How does an antibody hold a surface made largely of loops, where exposed backbone and charged side chains surround a few hydrophobic groups? This site on the ribonuclease P protein component of Pseudanabaena sp. poses that problem: a binder must cover the oily patches while replacing the hydrogen bonds that polar groups lose on leaving water.

Target: MLPNQNRLRRREDFAKVYAKGDRYRGTYLSLKILFDSNTTYTRIGIVVSKKVSKLAVTRNRFKRQLRAIFRQLLSQLKDGLQIVVTVTTVASKPNYQELGDDLKNILAKAKVLHGN

Starting antibody Fv: VH: QVQLVQSGAEVKKPGASVKVSCKASGYDFDFYNLHWVRQAPGQGLEWMGYIDPRRGLTKYAQNFQDRVTMTRDTSISTAYMELSRLRSDDTAVYYCARLFSTTVIRFFDYWGQGTTVTVSS VL: DIVMSQSPSSLSASVGDRVTITCKSSQSLQYSGESKGFLAWYQQKPGKSPKLLIYWASTRASGVPDRFSGSGSGTDFTLTISSLQPEDFATYYCQQAYNGFTFGQGTKLEIK

Backbone model:
């Protein structure tokens, strides 16, 4: 489970990332990443729209899976980031492994993982 | 192998400035923040600040805020620390150090050899 | 600013002794939800740059001998050398990385 201090929660902070962050795209996920010298901890917000699924249980499952993947990455992920992860609409929905692989690939392209 | 190689010793008069260089090799220069730490003779380690080479963003320790400037040239993988309005108590060995920093891990994993700066009237 | 205080400031010991160096911070170094803290230990030999020994309070850095161990949490941390060797003559520094970066004043270890 992703610790509370690593969760992006405030509307203002989401807006800042959307406005000023760099976009990185994968197969299933799109990331906006902002480097912010005023932030001591990396914070992650996860967005799953109703366009991905109308079922809240499905949207919440995606959020839980992504939080678990990020929890496993905390020891490799650079500090001082604000990240918004958006699940994109695709014909075939990804499983846990596919989400993890897509996320790791995007983070590596953004050069924010230690030990690529 | 990761290396940080600093410029040679400097002798300065009070009121002058000094600019110390730190050339990095063996890793992606833009990935790691570079910090500067000094050590006066017979004294402990004192953190001065850092630069994020990817964006050129800096943060300075409060007591150096008005006298220190940290810069970098990414084309030659080199960071610089300039200290102005030098005083005799600025006599020290100046180190650059690479920060390994994740959400849960923070330490200086590689250090330059140090640059001795002597400020004498 | 987080103030780091080490004790003792110096000590003399014999080869084979167990030595303990203490570091106290002016505020907790715990990361939310973790039992460890943002505390590192460095060794510095005369004329040389500091060398990392321990990070995250108790994790030994690569290549550091098993005789070095770190412990503690919150505001109170300890570096222990279980069987002192001649090459352990050095000054030892603790360093917090919770908010900013500050070092303890150092502990000079002399070998009799």
């Amino acid at each position: 489970m992703l610790p509370n201090q690593n969760r992006l929660r405030r509307r203002e902070d989401f807006a800042k990332v959307y406005a000023k962050g760099d976009r990185y795209r994968g197969t299933y996920l799109s990331l906006k990443i902002l480097f912010d010298s005023n932030t001591t901890y990396t914070r992650i917000g996860i967005v799953v729209s109703k366009k991905v699924s109308k079922l809240a249980v499905t949207r919440n499952r995606f959020k839980r899976q992504l939080r678990a993947i990020f929890r496993q990455l905390l020891s490799q992920l650079k500090d001082g980031l604000q990240i918004v992860v958006t699940v994109t609409t695709v014909a075939s929905k990804p499983n846990y492994q596919e989400l993890g692989d897509d996320l790791k690939n995007i983070l590596a392209k953004a050069k924010v993982l230690h030990g690529n | 192998q990761v290396q940080l190689v600093q410029s040679g010793a400097e002798v300065k008069k009070p009121g002058a400035s000094v600019k110390v260089s730190c050339k990095a090799s063996g890793y992606d220069f833009d990935f790691y923040n570079l910090h500067w730490v000094r050590q006066a003779p017979g004294q402990g380690l004192e953190w001065m600040g850092y630069i994020d080479p990817r964006r050129g963003l800096t943060k300075y320790a409060q007591n150096f805020q008005d006298r220190v400037t940290m810069t970098r040239d990414t084309s030659i993988s080199t960071a610089y620390m300039e200290l102005s309005r030098l005083r005799s108590d600025d006599t020290a060995v100046y180190y650059c150090a690479r920060l390994f920093s994740t959400t849960v891990i923070r330490f200086f994993d590689y250090w330059g050899q140090g640059t001795t700066v002597t400020v004498s009237s | 600013d987080i103030v780091m205080s080490q004790s003792p400031s110096s000590l003399s010991a014999s080869v084979g002794d167990r030595v303990t160096i203490t570091c106290k911070s002016s505020q907790s170094l715990q990361y939310s939800g973790e039992s460890k803290g943002f505390l590192a230990w460095y060794q510095q030999k005369p004329g040389k740059s500091p060398k990392l020994l321990i990070y995250w309070a108790s994790t030994r850095a690569s290549g550091v001998p098993d005789r070095f161990s770190g412990s503690g949490s919150g505001t109170d941390f300890t570096l222990t050398i279980s069987s002192l060797q001649p090459e352990d003559f050095a000054t030892y520094y603790c360093q917090q990385a919770y908010n900013g970066f500050t070092f303890g004043q150092g502990t000079k270890l002399e070998i009799k």

All structures and binding effects here come from computation rather than measurement. Binder residues carry a VH or VL prefix and are numbered sequentially along each chain; unprefixed residues are the target's.

Initially, CDR-H3 lies along Leu74 to Asp79, CDR-H1 covers Lys111 to His114, CDR-H2 meets Phe35, and CDR-L1 reaches Gln5, Asn6 and Tyr41. Each mutant is built on, and compared with, the best design so far, called the reference.

## Mutant 1

If we introduce VH I105F/VL Y98R, does binding go down? No, it is predicted to go up, and this mutant becomes the reference.

VH Ile105 only grazes Ser75, whereas the broader phenylalanine packs against it. VL Arg98 brushes Thr40 and Tyr41, remaining as peripheral as the tyrosine it replaces. VL Ser32 trades its hydrogen bonds to Gln5 for contact with Pro3. The ring's packing plausibly helps, but neither mutation is tested alone.

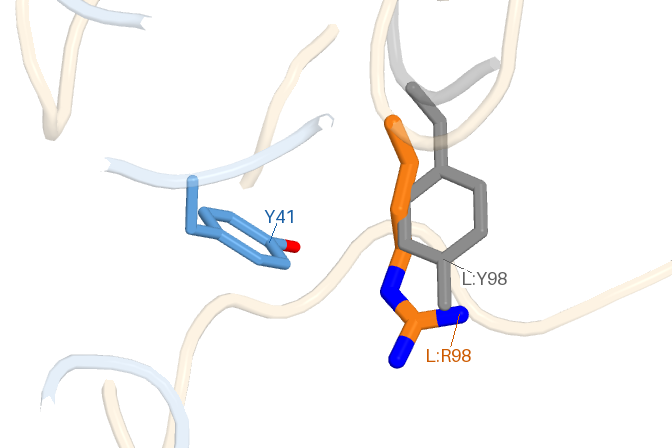
VL Y98R, with the old side chain gray, the new one orange and target Tyr41 blue. The close-ups each come from a single predicted structure, whose polar contacts are dashed; the description keeps to bonds found in a majority of the models.

## Mutant 2

Does VH F31Y/R55F improve on the reference? No, predicted binding declines.

VH Tyr31 keeps the backbone hydrogen bond to Lys78 and contact with Lys111, but loses the phenylalanine's packing against Lys78, Val112, Leu113 and His114. VH Phe55 meets Phe35, as the arginine does. The added hydroxyl may fit poorly, outweighing contacts gained elsewhere.

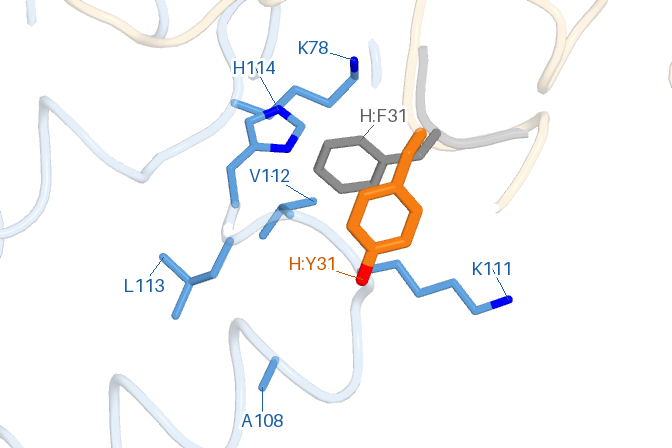
VH F31Y with target Lys78 and Lys111 to His114.

## Mutant 3

Can VH S101T/T102Y out-bind the reference? No, it is predicted to fall far short.

In the reference, the backbone of VH Ser101 hydrogen-bonds to Asp79 and His114, while VH Thr102 nestles among Ser75, Gln76 and His114. The mutant cannot be placed reliably, so its contacts are unknown. Both side chains grow, which may crowd this closely fitted loop.

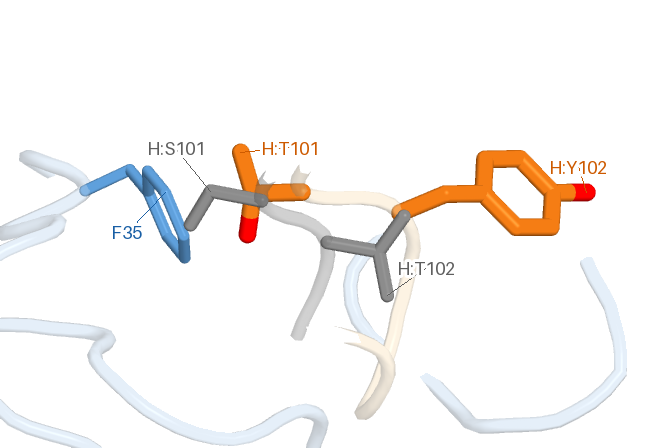
VH S101T/T102Y with target Phe35, the reference overlaid on the mutant's pose.

## Mutant 4

Would VH R55F/T102H tighten or loosen the grip? Loosen it greatly, by prediction.

The mutations alter side chains that rest on Phe35 and on Ser75, Gln76 and His114, and no trustworthy arrangement emerges. A ring again replaces VH Thr102, suggesting limited room there, although VH R55F may also contribute.

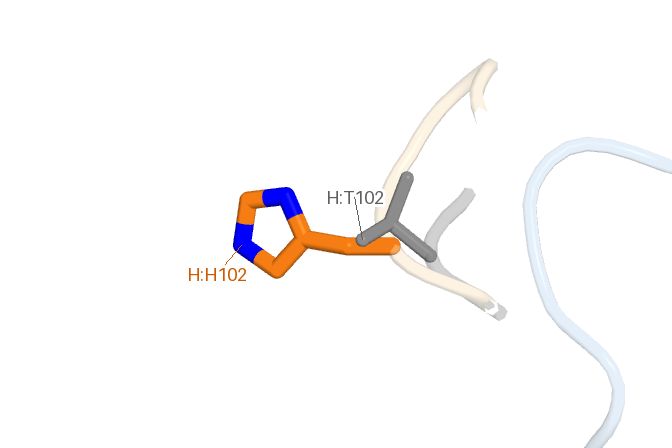
VH T102H, the reference overlaid on the mutant's pose, with no target residue near enough to draw.

## Mutant 5

What verdict does VH F100Y/V104I earn? Mildly favourable: predicted binding rises slightly, and both mutations are carried forward.

VH Tyr100 keeps a ring against His114, and VH Ile104 retains the valine's contacts with Leu74 and Ser75. VH Leu57 also gains contact with Ser37. Isoleucine's extra carbon may cover the target leucine more fully, but the small gain could come from either mutation.

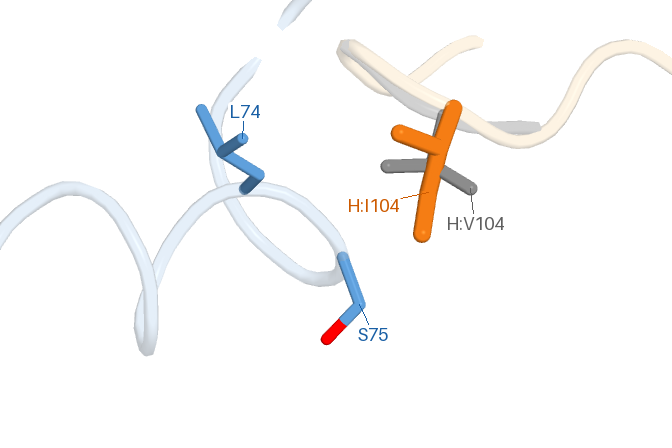
VH V104I with target Leu74 and Ser75.

## Mutant 6

If we introduce VH R55Y/VL G37A, does binding drop? No, it holds about steady in the prediction, and the reference stays.

Tyrosine takes over the arginine's packing against Phe35, while VL position 37 makes no lasting target contact as glycine or alanine. VH Leu57 lets go of Ser37, and VL Ser32 of Pro3. Offering Phe35 an aromatic partner brings no evident net benefit in this pairing.

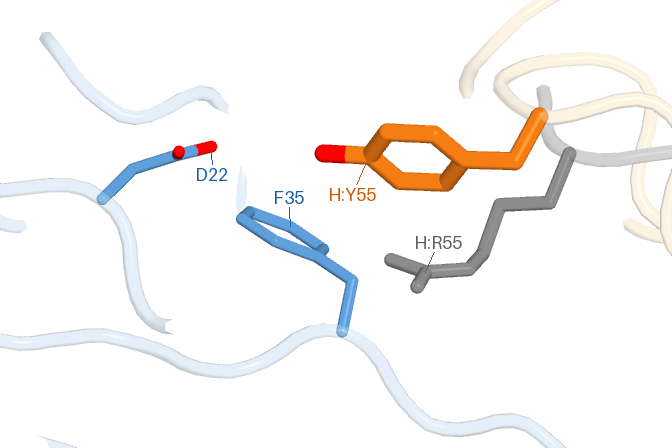
VH R55Y with target Asp22 and Phe35.

## Mutant 7

Compared with the reference, does VH D52S/R55Y bind better? Yes, predicted binding improves, making this the new reference.

VH Asp52 has no stable target contact, but the serine packs against Phe35, alongside VH Tyr55 and now VH Leu57. VH Arg54 leaves that ring and gains a hydrogen bond to the Lys111 backbone. Since VH R55Y also appears in the preceding tie, the serine probably matters, alone or together with the tyrosine. A small neutral group should be easier than a carboxylate to bury beside a hydrophobic ring.

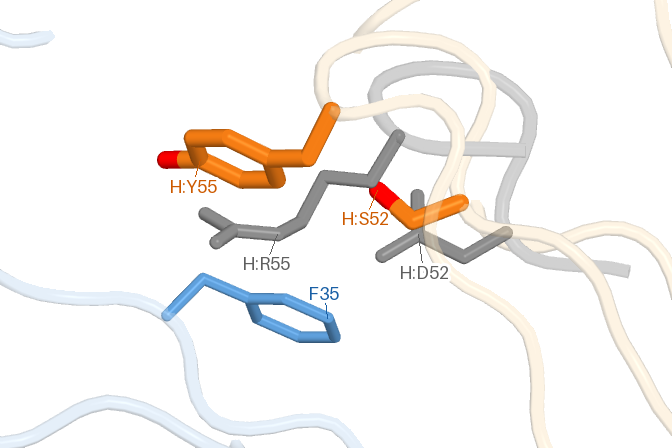
VH D52S/R55Y with target Phe35.

## Mutant 8

Can VH I104H/VL Y31I outdo the reference? No, its computed binding is far weaker.

VH His104 keeps the isoleucine's contact with Leu74 but loses Ser75. VL Tyr31 spans Pro3, Gln5 and Asn6 and hydrogen-bonds to Asn6, whereas isoleucine, shorter and lacking a hydroxyl, reaches only Gln5. New hydrogen bonds elsewhere, to Ser37, Asn38 and His114, apparently cannot compensate.

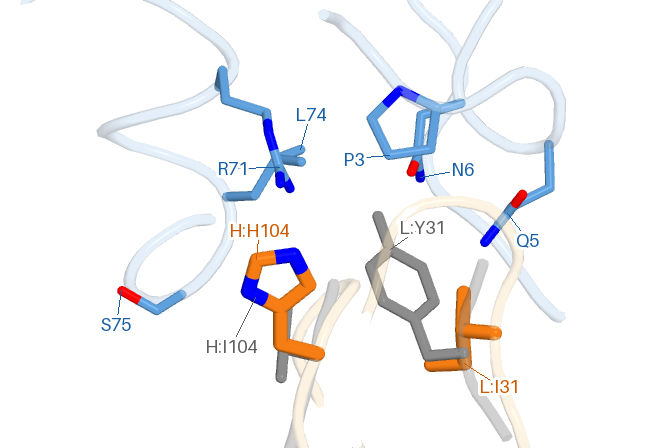
VH I104H/VL Y31I with target Pro3, Gln5, Asn6, Leu74 and Ser75.

## Mutant 9

Would VH Y100Q/I104N strengthen or weaken the hold? Weaken it sharply, the model predicts.

Polar amides replace the ring on His114 and the hydrocarbon on Leu74 and Ser75. The mutant's placement is uncertain, but losing hydrophobic surface at both spots is a reasonable explanation.

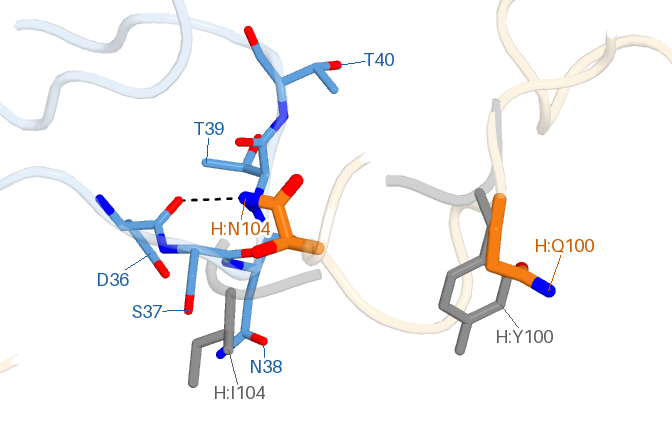
VH Y100Q/I104N with target Asp36 to Thr40, the reference overlaid on the mutant's pose.

## Mutant 10

How should we judge VH R54H/Y100F? Unfavourably: predicted binding falls steeply.

VH Arg54 hydrogen-bonds to Tyr24 and the backbone of Ala110 and Lys111, despite the like charge of nearby Lys78. Histidine probably lacks that reach, though no dependable pose confirms it. Because VH Phe100 packs against His114 in earlier references, suspicion falls mainly on losing the arginine.

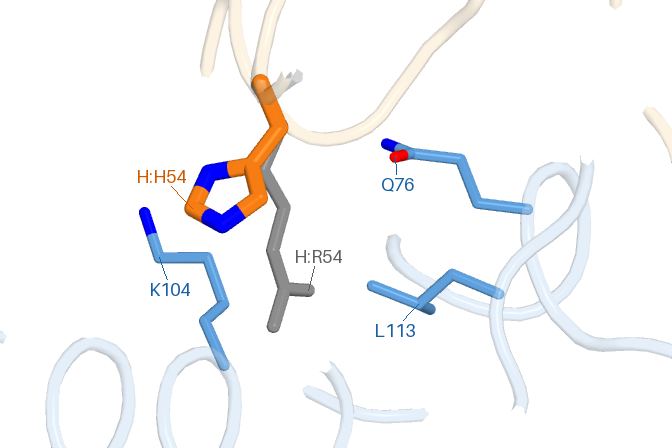
VH R54H with target Gln76, Lys104 and Leu113, the reference overlaid on the mutant's pose.

## Mutant 11

If we make VH R54A/T102K, does binding go down? Yes, a large drop is predicted.

Alanine cannot supply the hydrogen bonds of the VH Arg54 side chain, and lysine puts a long, charged chain where threonine fits among Ser75, Gln76 and His114. Either could be responsible, and the new contacts remain unresolved.

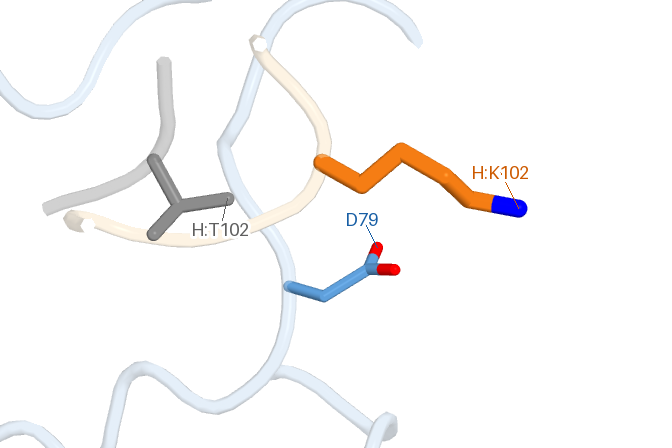
VH T102K with target Asp79, the reference overlaid on the mutant's pose.

## Mutant 12

Is VH F31Q/R106L an improvement on the reference? No, modelled binding declines greatly.

VH Phe31 lies against Lys78, Lys111, Leu113 and His114. VH Arg106 forms a salt bridge with Asp79, hydrogen-bonds to the Thr40 backbone and leans on Tyr41. No convincing complex emerges, perhaps because glutamine lacks the ring and leucine lacks the charge.

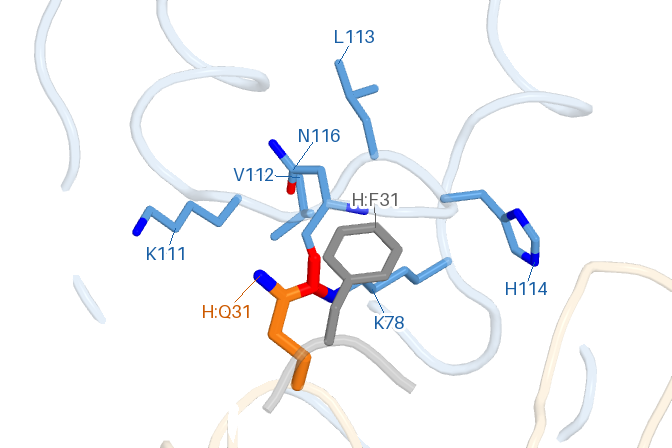
VH F31Q with target Lys78 and Lys111 to His114.

## Mutant 13

Can VH F31E/VL S32W out-bind the reference? No, it trails far behind in the prediction.

Glutamate might seem suited to Lys78 and Lys111, but lysines also offer hydrocarbon stems, which a phenylalanine can cover. Tryptophan meanwhile adds bulk where VL Ser32 touches Pro3. With the pose unsettled, both explanations are tentative.

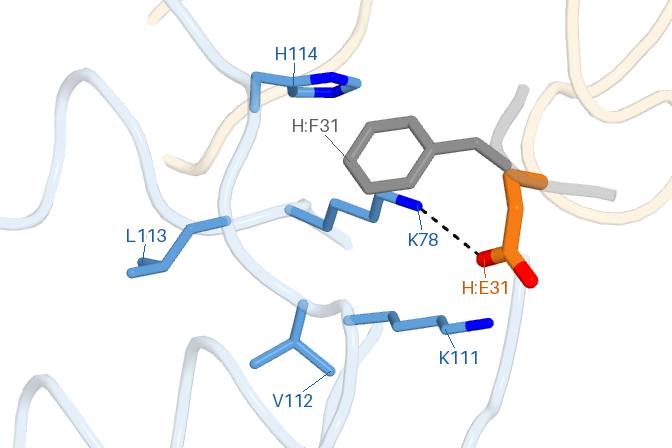
VH F31E with target Lys78 and Lys111 to His114.

## Mutant 14

Would VH T103F/R106M tighten or loosen the grip? It is expected to loosen it severely.

VH Thr103 pairs its backbone with those of Leu74 and Leu77, a close approach that a bulky ring may obstruct. Methionine approaches arginine's length but cannot form the salt bridge to Asp79. The modelled complex is too uncertain to show what survives.

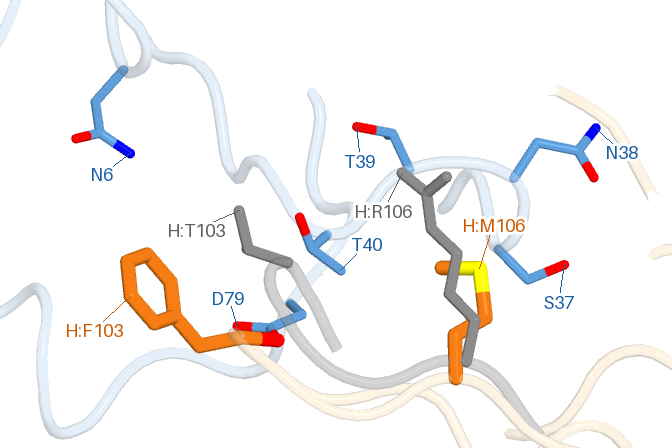
VH T103F/R106M with target Asn6, Ser37 to Thr40 and Asp79, the reference overlaid on the mutant's pose.

## Mutant 15

What is the verdict on VH T102N/I104V? Strongly unfavourable: predicted binding goes far down.

VH Asn102 gains a hydrogen bond to the Ser75 backbone but gives up threonine's packing against Gln76 and His114. VH Val104 still meets Leu74 and Ser75, while contacts shift in CDR-H2, where VH Ser52 leaves Phe35. Since valine serves in earlier references, asparagine is the likelier cause.

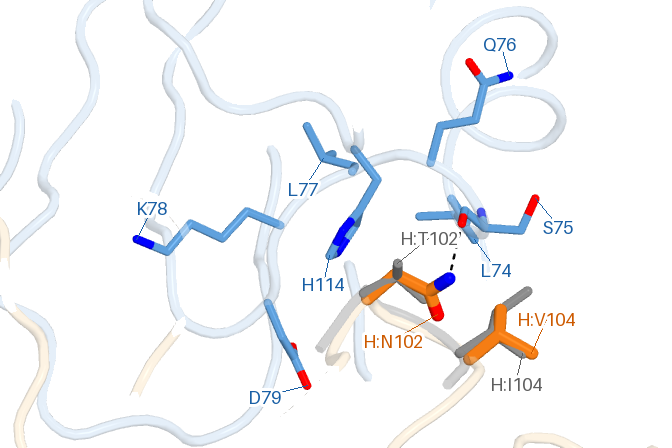
VH T102N/I104V with target Leu74 to Asp79 and His114.

## Mutant 16

If we introduce VH N33W/S52M, does binding fall? Yes, it is computed to fall a long way.

VH Asn33 just skims Phe35, and VH Ser52 packs against it. Larger hydrophobic side chains could in principle bury more of that ring, but here they may overfill the space. No reliable structure is available to check this.

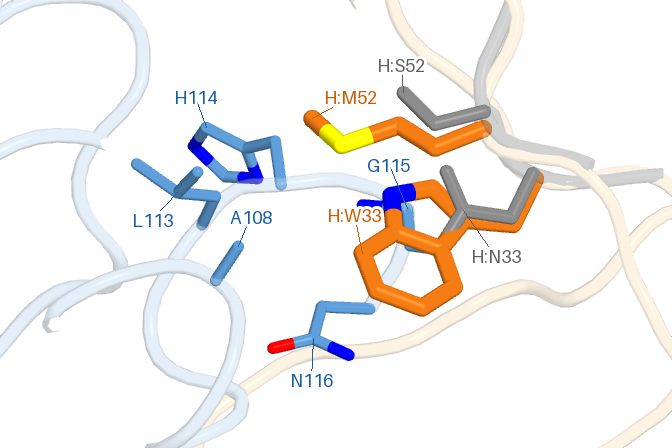
VH N33W/S52M with target Ala108 and Leu113 to Asn116, the reference overlaid on the mutant's pose.

## Mutant 17

Does VH S101T/T102N bind better than the reference? No, predicted binding is much poorer.

VH Ser101 hydrogen-bonds to Asp79 and, through its backbone, to His114, which VH Thr102 also touches. Even these modest enlargements leave the binding mode in doubt. That fits a tightly constrained loop, without separating the two mutations.

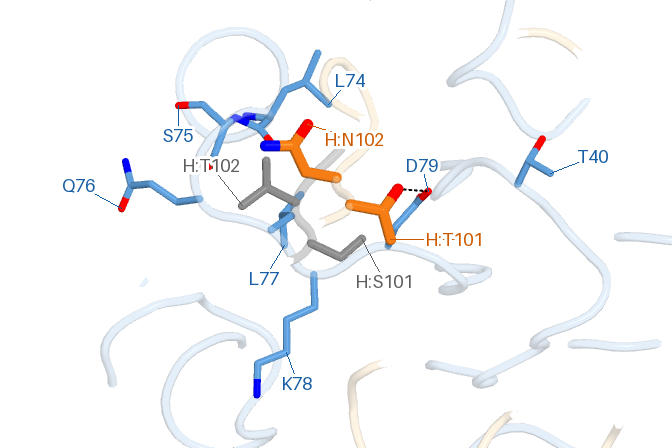
VH S101T/T102N with target Thr40 and Leu74 to Asp79.

## The resulting design

The best design is mutant 7, which carries VH D52S/R55Y/F100Y/V104I/I105F and VL Y98R. It has a confidently modelled interface and is predicted to bind far better than the start.

Final sequence: VH: QVQLVQSGAEVKKPGASVKVSCKASGYDFDFYNLHWVRQAPGQGLEWMGYISPRYGLTKYAQNFQDRVTMTRDTSISTAYMELSRLRSDDTAVYYCARLYSTTIFRFFDYWGQGTTVTVSS VL: DIVMSQSPSSLSASVGDRVTITCKSSQSLQYSGESKGFLAWYQQKPGKSPKLLIYWASTRASGVPDRFSGSGSGTDFTLTISSLQPEDFATYYCQQARNGFTFGQGTKLEIK

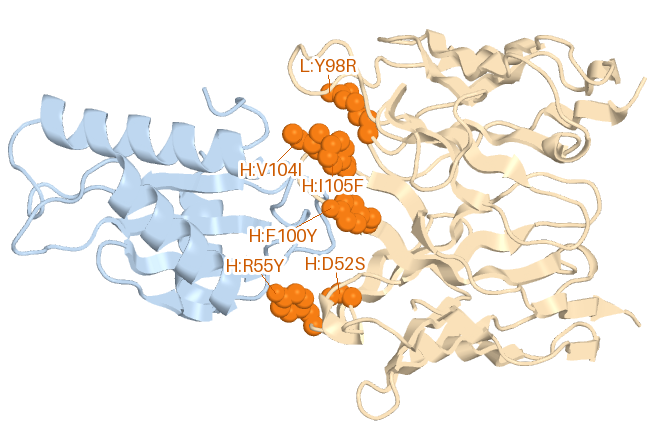
The whole final complex, with the target pale blue, the binder pale orange and side chains that differ from the start as orange spheres.

What does this target want from a binder? Because the mutations come in pairs, preferences at single positions are inferences. The predictions favour compact VH Ser101, VH Thr102 and VH Thr103 along Leu74 to Asp79, where backbone meets backbone. Around them, they favour hydrophobic cover: VH Ile104 on Leu74, VH Phe105 on Ser75, a ring at VH position 100 on His114, and VH Phe31 against Lys78, Lys111 and Leu113. Phe35 appears best served by small, neutral VH Ser52 together with VH Tyr55.

The favoured polar anchors have long reach: VH Arg54 to Tyr24 and the backbone of Ala110 and Lys111, VH Arg106 to Asp79, and VL Tyr31 to Asn6. The predictions argue against enlarging VH positions 101 to 103, crowding VH positions 33 and 52, making VH position 31 or 104 more polar, or giving up either anchoring arginine.